# Designing a nanobody against O-acetyl-ADP-ribose deacetylase

The target is O-acetyl-ADP-ribose deacetylase.

Target sequence: MEASINKSRLVLVQGDLTEEETDAIVNAANSRLAGGAGVDGAIHRAGGPSIMAECRKIGYCPTGQAVITTGGNLKAKYVIHTVGPVYRGGTHGEAGLLGSCFTESLKLAASRGLKSVAFPAISTGVYGYPLGEAAEVSLKAIIGYLKEHTDIETVRFVLFDRRSLDAFTEALRKLI

Starting nanobody, numbered sequentially rather than by an antibody scheme: EVQLVESGGGLVQAGGSLRLSCVASGITVENRALAWYRQPPGNERDWVATIDGDEKHYADSVKGRFTVSRDNAKNTLYLQMNSLEPEDTATYYCWDWSSEIWGQGTLVTVSS

Structure prediction before any mutation:
Amino acid sequence: MEASINKSRLVLVQGDLTEEETDAIVNAANSRLAGGAGVDGAIHRAGGPSIMAECRKIGYCPTGQAVITTGGNLKAKYVIHTVGPVYRGGTHGEAGLLGSCFTESLKLAASRGLKSVAFPAISTGVYGYPLGEAAEVSLKAIIGYLKEHTDIETVRFVLFDRRSLDAFTEALRKLI
Amino acid sequence: EVQLVESGGGLVQAGGSLRLSCVASGITVENRALAWYRQPPGNERDWVATIDGDEKHYADSVKGRFTVSRDNAKNTLYLQMNSLEPEDTATYYCWDWSSEIWGQGTLVTVSS
């Protein structure tokens, strides 16, 4: 599915984030930037050790924030690491923190002159954010950014399974 | 108008101790994500320690020797540095994640 927001393209696809050729891809990281399972593990395996070497110099990233490293051996030039909230029922500011992951990531990309960014779903795995709610929060944040800025030309959501793609597609249709 | 002002650096013998301070204005330090970084001579800035709410995190090279803390009444972040080694020689910087502001730095020199 594809939508035009202001002067930008927003694209939803099913695929492998580590194969994206966007200027940056976004990693669903932990606060210690220590690597892990899921998309985090896939990015470090595909990108090689230079990504972790830069992560160790950065040392930490708070929930809702983002930092940037080399893309290493990835097709993307950069990895933006962002830390989504652990879902605790929605009463601990989780929506604001999740939205901040997207806006802080786009801001970092823009500050480096990057034009295209690919995102995974964030917080919807072991962090427990309900998929439909996460899709809505994530897409609202990106759409809000793209309406106010024209620096990022393309945003891709790269979702690994059909269930995630369907949830994000449904949420996007409600927001446009 | 966020400002972070580091102090407490100086010359110290190996094995000695120092306490660095970072006085904040324009923000409150309570419950905030704040960090110490250091830049050794001729090198890039490296992470030292973070305080984030009640959580404290340390680089491996300083674990057990350095302690980060805050005093909400004084609006100040601290770094207690014990068992100092010559490799700890650096300019130490305070960092606020929310405002993305650095302090000016304070120089620590550890002589052997």

Every structure and effect on binding described here is computed, not measured, and reflects how a model judges the interface.

## A33K

What happens when the binder's Ala33, in CDR1, becomes lysine?

Prediction: A33K is predicted to be damaging. The small alanine rests against the target's Pro62. Lysine instead forms a hydrogen bond with target Gln65 and a salt bridge with target Glu104, but the nanobody sits in a different pose. The new polar bonds apparently do not make up for the original fit, so the starting sequence remains the working design.

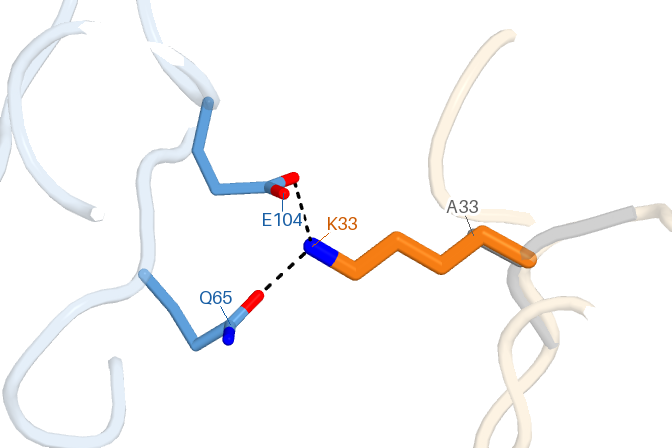
A33K with the old binder laid onto the new pose, showing the old side chain in gray, the new one in orange, and target Gln65 and Glu104 in blue. Each close-up shows one of several predicted models, with close polar atoms joined by dashes; a bond that most other predictions lack is treated as absent in the text.

## H57N

How does asparagine compare with the binder's His57, in CDR2?

Prediction: Predicted affinity is far lower. Histidine lies against the target's Arg32 and Tyr60, whereas the asparagine candidate cannot be placed reliably on the target. An amide can mimic some of histidine's hydrogen bonding, but it probably offers too little flat surface to these large neighbours. His57 stays.

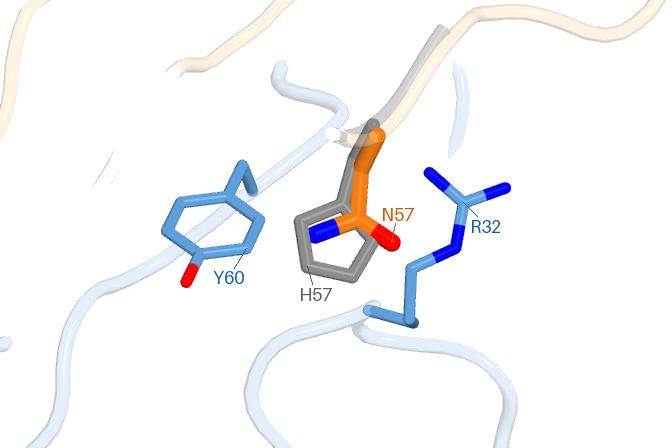
H57N beside target Arg32 and Tyr60.

## T50S

What if the binder's Thr50, also in CDR2, becomes serine?

Prediction: Predicted affinity decreases sharply. Threonine touches the target's Tyr60, and with serine no dependable binding arrangement emerges. Serine keeps the hydroxyl but lacks the methyl group, which suggests that threonine's branched shape matters beside the aromatic ring. Thr50 is retained.

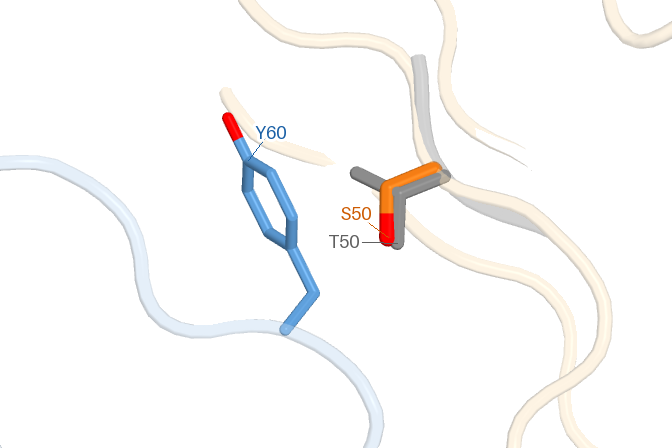
T50S with target Tyr60.

## W97L

What does leucine do in place of the binder's Trp97, in CDR3?

Prediction: W97L is predicted to be severely damaging. Tryptophan spreads across the target's Tyr60, Pro62 and Val67, while the leucine candidate has no well-defined position. Leucine is hydrophobic too, but it may be unable to replace a broad, flat ring. The working design is unchanged.

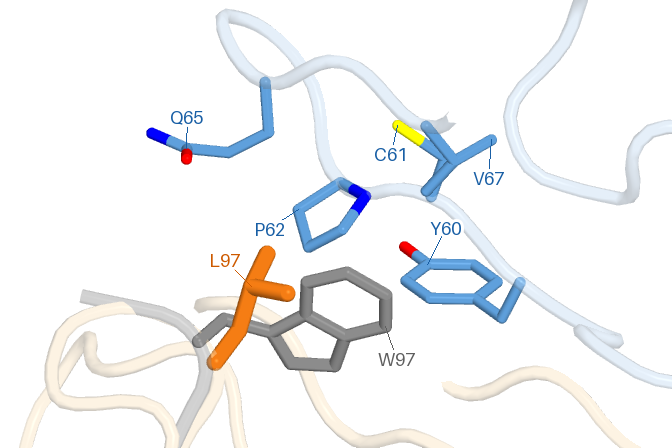
W97L among target Tyr60, Cys61, Pro62, Gln65 and Val67.

## E100L

How does the binder respond when Glu100, in CDR3, becomes leucine?

Prediction: Predicted affinity increases. Glutamate holds a negative charge near the target's equally negative Glu104. Leucine makes no lasting target contact, so the benefit probably comes from relieving that repulsion. Nearby, binder Trp97 exchanges its contact with target Tyr60 for one with Cys61. E100L enters the working design.

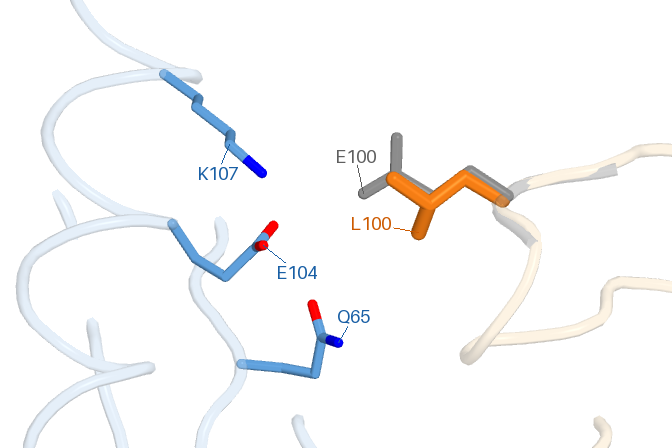
E100L near target Gln65, Glu104 and Lys107.

## E55L

What follows from the same exchange at the binder's Glu55, in CDR2?

Prediction: Predicted affinity is lower with E55L. Glutamate only grazes the target's Tyr60, and leucine finds no consistent partner. A close approach between the positive charges of binder Lys63 and target Arg32 also disappears, which ought to help, so the contacts do not explain the result. Glu55 stays.

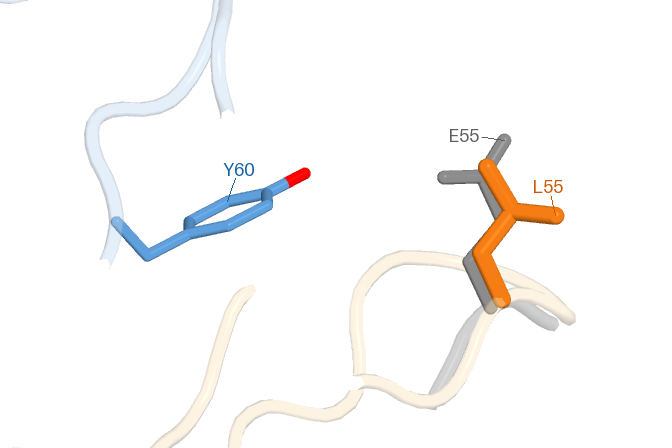
E55L with target Tyr60.

## H57N alongside Leu100

How does H57N fare in CDR2 now that the binder carries Leu100?

Prediction: It is again predicted to be strongly damaging. This time asparagine is modelled against the target's Arg32 and Tyr60, as histidine is, and even adds a hydrogen bond to Arg32. The histidine ring seems to supply a fit that the extra bond cannot replace, and it is kept.

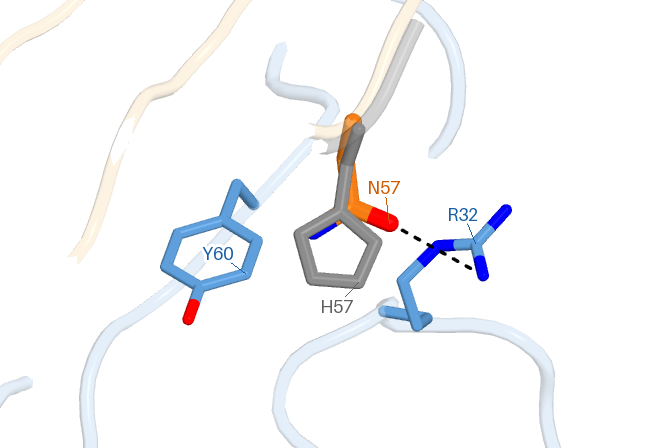
H57N in the Leu100 binder, with target Arg32 and Tyr60.

## E55M

What about methionine in place of the binder's Glu55?

Prediction: Predicted affinity decreases. The faint contact between this CDR2 glutamate and target Tyr60 gives way to no persistent contact at all. Both hydrophobic replacements fall short, perhaps because the position suits a polar or acidic residue, though the contacts offer little evidence. The substitution is dropped.

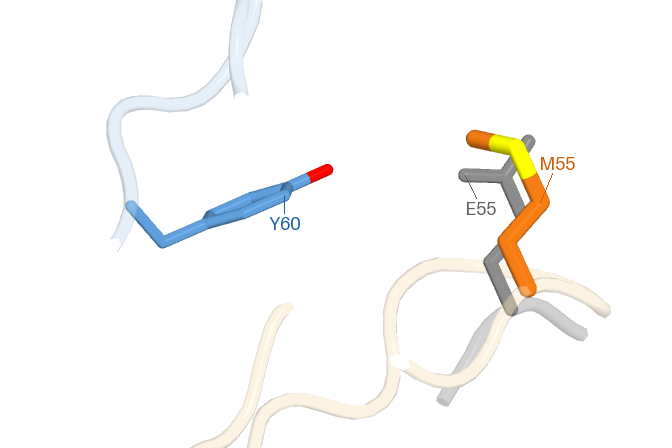
E55M near target Tyr60.

## L100S

What happens if the binder's Leu100, in CDR3, becomes a small, polar serine?

Prediction: L100S is predicted to be tolerated, with essentially no change. Neither side chain steadily engages the target, although binder Trp97 regains its contact with target Tyr60. The tie supports the idea that E100L helps by removing a charge, with hydrophobicity playing little part. The working design keeps Leu100.

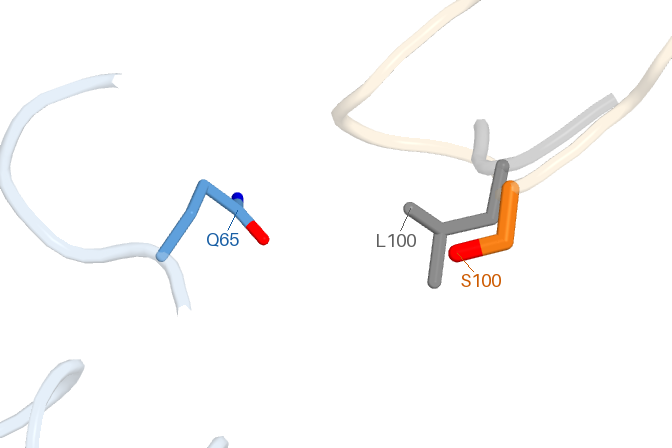
L100S beside target Gln65.

## W97I

How does isoleucine compare with the binder's Trp97?

Prediction: Predicted affinity is much lower. In the working design, this CDR3 tryptophan covers the target's Cys61, Pro62, Gln65 and Val67. With isoleucine, the nanobody's placement becomes uncertain. Like leucine, this branched aliphatic side chain appears to be a poor substitute for a ring, and it is not adopted.

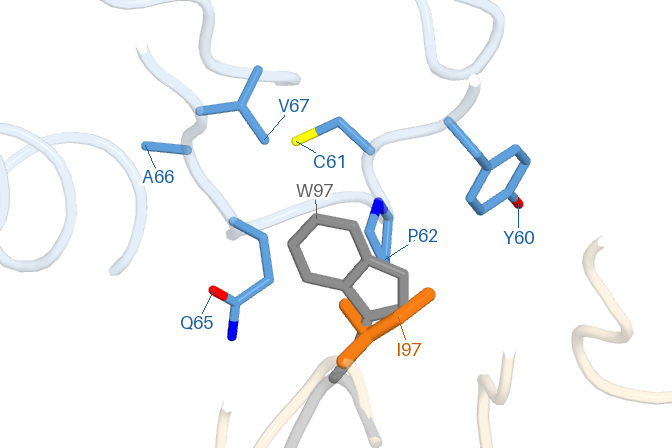
W97I laid onto the earlier pose, with target residues including Cys61, Pro62, Gln65 and Val67.

## W97Q

And if the binder's Trp97 becomes glutamine?

Prediction: Predicted affinity decreases steeply. Tryptophan's contacts with target Cys61, Pro62, Gln65 and Val67 give way to a complex that cannot be modelled with confidence. Glutamine can donate a hydrogen bond, as tryptophan can, but presumably lacks the rigid nonpolar face this patch favors. The candidate is set aside.

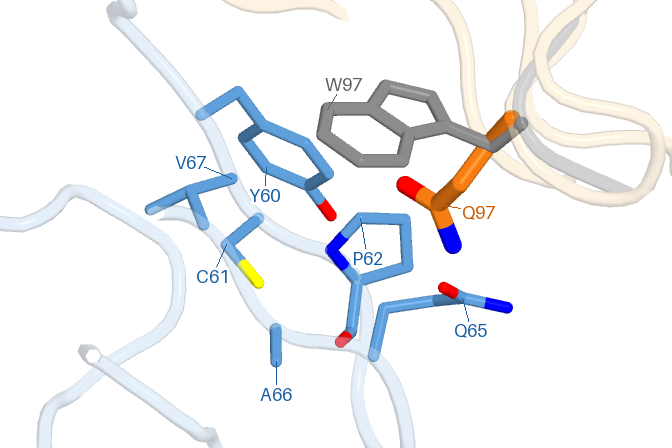
W97Q laid onto the earlier pose, with target residues including Tyr60, Pro62, Gln65 and Val67.

## D52R

What comes of reversing the charge at the binder's Asp52, in CDR2?

Prediction: D52R is predicted to be highly damaging. Aspartate sits against the target's Tyr60 and hydrogen-bonds to it, while the arginine candidate finds no convincing pose. Arginine is much longer and cannot accept a hydrogen bond as a carboxylate does, and either difference could be responsible. Asp52 remains.

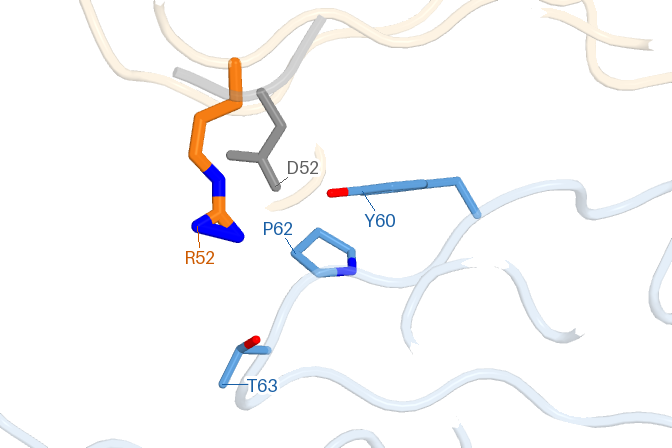
D52R laid onto the earlier pose, beside target Tyr60, Pro62 and Thr63.

## Y58W

What is the effect of enlarging the binder's Tyr58, in CDR2, to tryptophan?

Prediction: Predicted affinity is about the same. Either ring merely brushes the target's Arg32, so the added bulk probably has little to engage. Binder Lys63 no longer sits near the like charge of that arginine, without evident benefit. Tyr58 is kept.

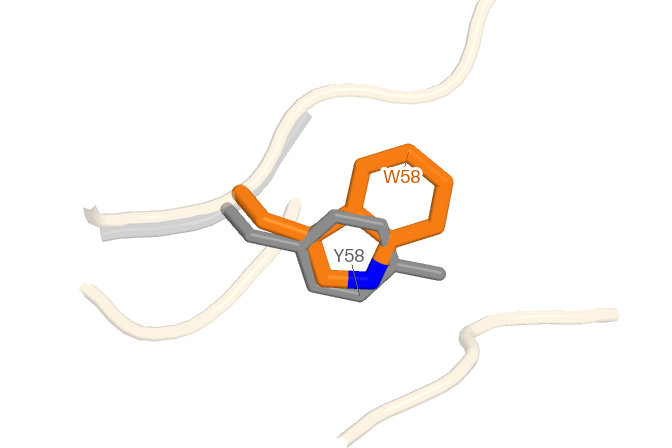
Y58W, with no target residue close enough to be drawn.

## T50D

How does aspartate fare in place of the binder's Thr50?

Prediction: Predicted affinity is far lower. The CDR2 threonine nestles against target Tyr60, but with aspartate the binding geometry is unresolved. Aspartate introduces a charge and, like serine, lacks the methyl group. Together, the two candidates suggest that a small nonpolar surface is needed here. Threonine stays.

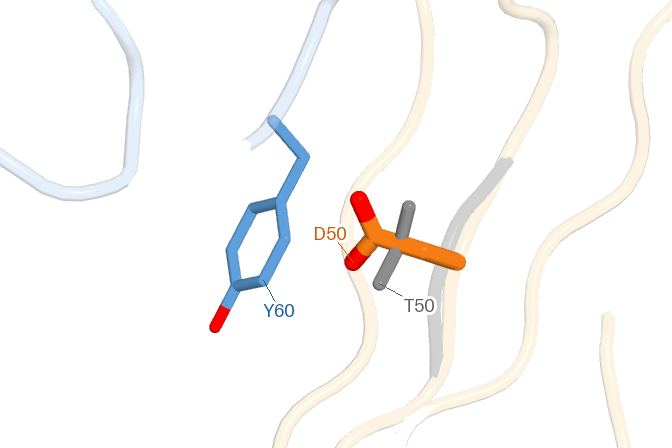
T50D laid onto the earlier pose, with target Tyr60.

## W97F

What does phenylalanine do in place of the binder's Trp97?

Prediction: W97F is predicted to be advantageous. Where tryptophan touches target Cys61, Pro62, Gln65 and Val67, phenylalanine settles against Tyr60 and Pro62, and its backbone hydrogen-bonds to Gln65. The binder's framework Tyr37 loses some packing against target Ile58. Given the leucine, isoleucine and glutamine results, this CDR3 position appears to need an aromatic ring, and the smaller one may seat the loop better. W97F joins E100L in the working design.

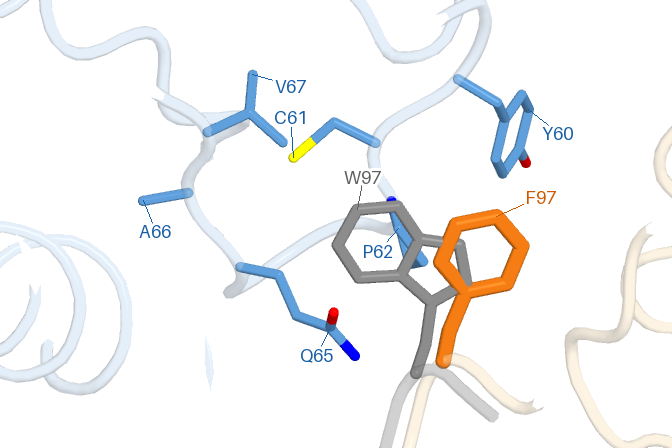
W97F among target residues including Tyr60, Pro62 and Gln65.

## D52I

What if the binder's Asp52, in CDR2, becomes isoleucine?

Prediction: Predicted affinity decreases. Isoleucine touches the target's Pro62 but gives up aspartate's hydrogen bond and packing with Tyr60.

The effects spread. Binder His57 gains a hydrogen bond to target Tyr60 but leaves Arg32. Binder Phe97 loses target Tyr60 and trades its backbone bond to Gln65 for simple contact, while binder Tyr37 regains its packing against target Ile58. As with D52R, the likely lesson is that a short hydrogen-bond acceptor helps organize the interface around Tyr60. Asp52 is retained.

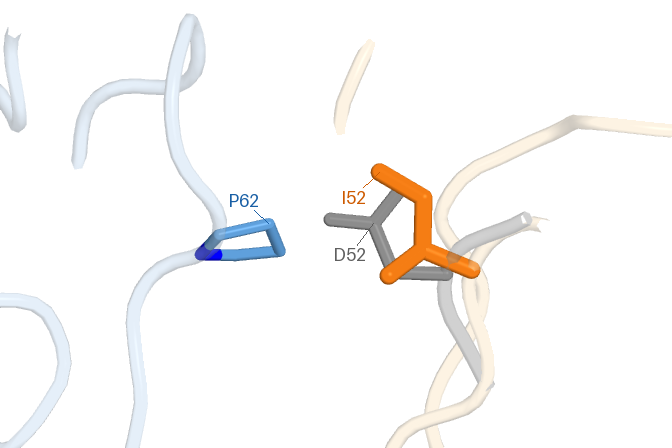
D52I with the old binder laid onto the new pose, beside target Pro62.

## L100R

How does arginine compare with the binder's Leu100, in CDR3?

Prediction: Predicted affinity is higher. Leucine has no stable partner on the target, whereas arginine forms a salt bridge with target Glu104. The series at this position fits simple electrostatics: negative glutamate is least favored, neutral leucine and serine are alike, and a long, positive side chain adds attraction. L100R is carried forward.

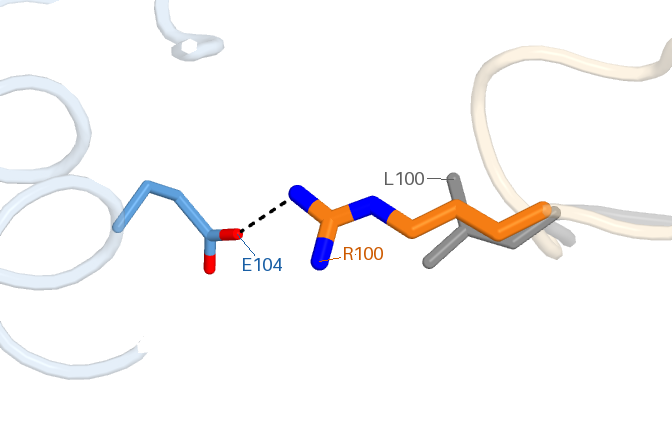
L100R with target Glu104.

## Y58S

What is the effect of shrinking the binder's Tyr58 to serine?

Prediction: Y58S is predicted to be tolerated, with no clear gain or loss. Tyrosine's glancing contact with target Arg32 disappears, and the binder's framework Trp47 no longer lies against target Tyr60. Since larger and smaller residues both make little difference, this CDR2 side chain seems peripheral. The working design keeps Tyr58.

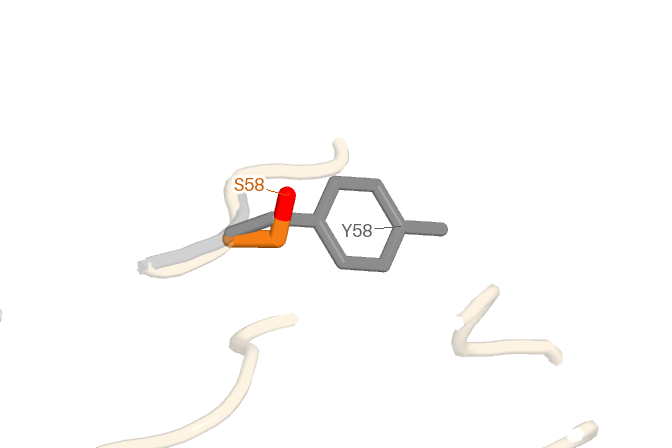
Y58S, with no target residue near enough to show.

## W97F/E100R

The best design overall differs from the start by W97F/E100R. Its predicted affinity is much higher than that of the starting nanobody, and its interface is modelled with confidence.

Final sequence: EVQLVESGGGLVQAGGSLRLSCVASGITVENRALAWYRQPPGNERDWVATIDGDEKHYADSVKGRFTVSRDNAKNTLYLQMNSLEPEDTATYYCWDFSSRIWGQGTLVTVSS

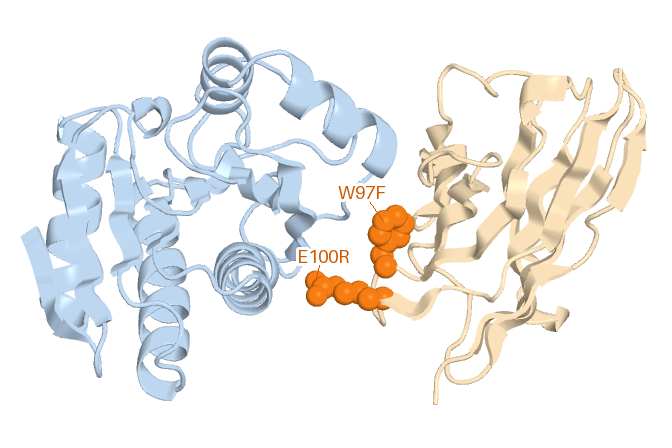
The whole final complex, with the target in pale blue, the binder in pale orange and the W97F/E100R side chains as orange spheres.

## What does this target want from a binder?

The predictions favor a binder that closely surrounds the target's loop residue Tyr60. In the binder's CDR2, that means a methyl-bearing threonine at 50, a short, hydrogen-bonding aspartate at 52, and a histidine ring at 57 that also meets target Arg32.

The framework contributes too, although no candidate tests it. Binder Trp47 lies against target Arg32, Ile58, Gly59 and Tyr60 and makes a backbone-to-backbone hydrogen bond with Lys57. Binder Tyr37 touches target Ile58 and hydrogen-bonds to its backbone.

In CDR3, the predictions favor an aromatic residue at 97, preferably phenylalanine, against target Tyr60 and Pro62, and a positive arginine at 100 opposite target Glu104. Binder position 58 accepts both large and small side chains.

They disfavor a negative charge at binder position 100, non-aromatic residues at 97, hydrophobic replacements for Glu55, lysine in place of the small Ala33, and every change tried at 50, 52 and 57. As A33K and H57N suggest, an added polar bond need not raise predicted affinity if it costs the existing fit.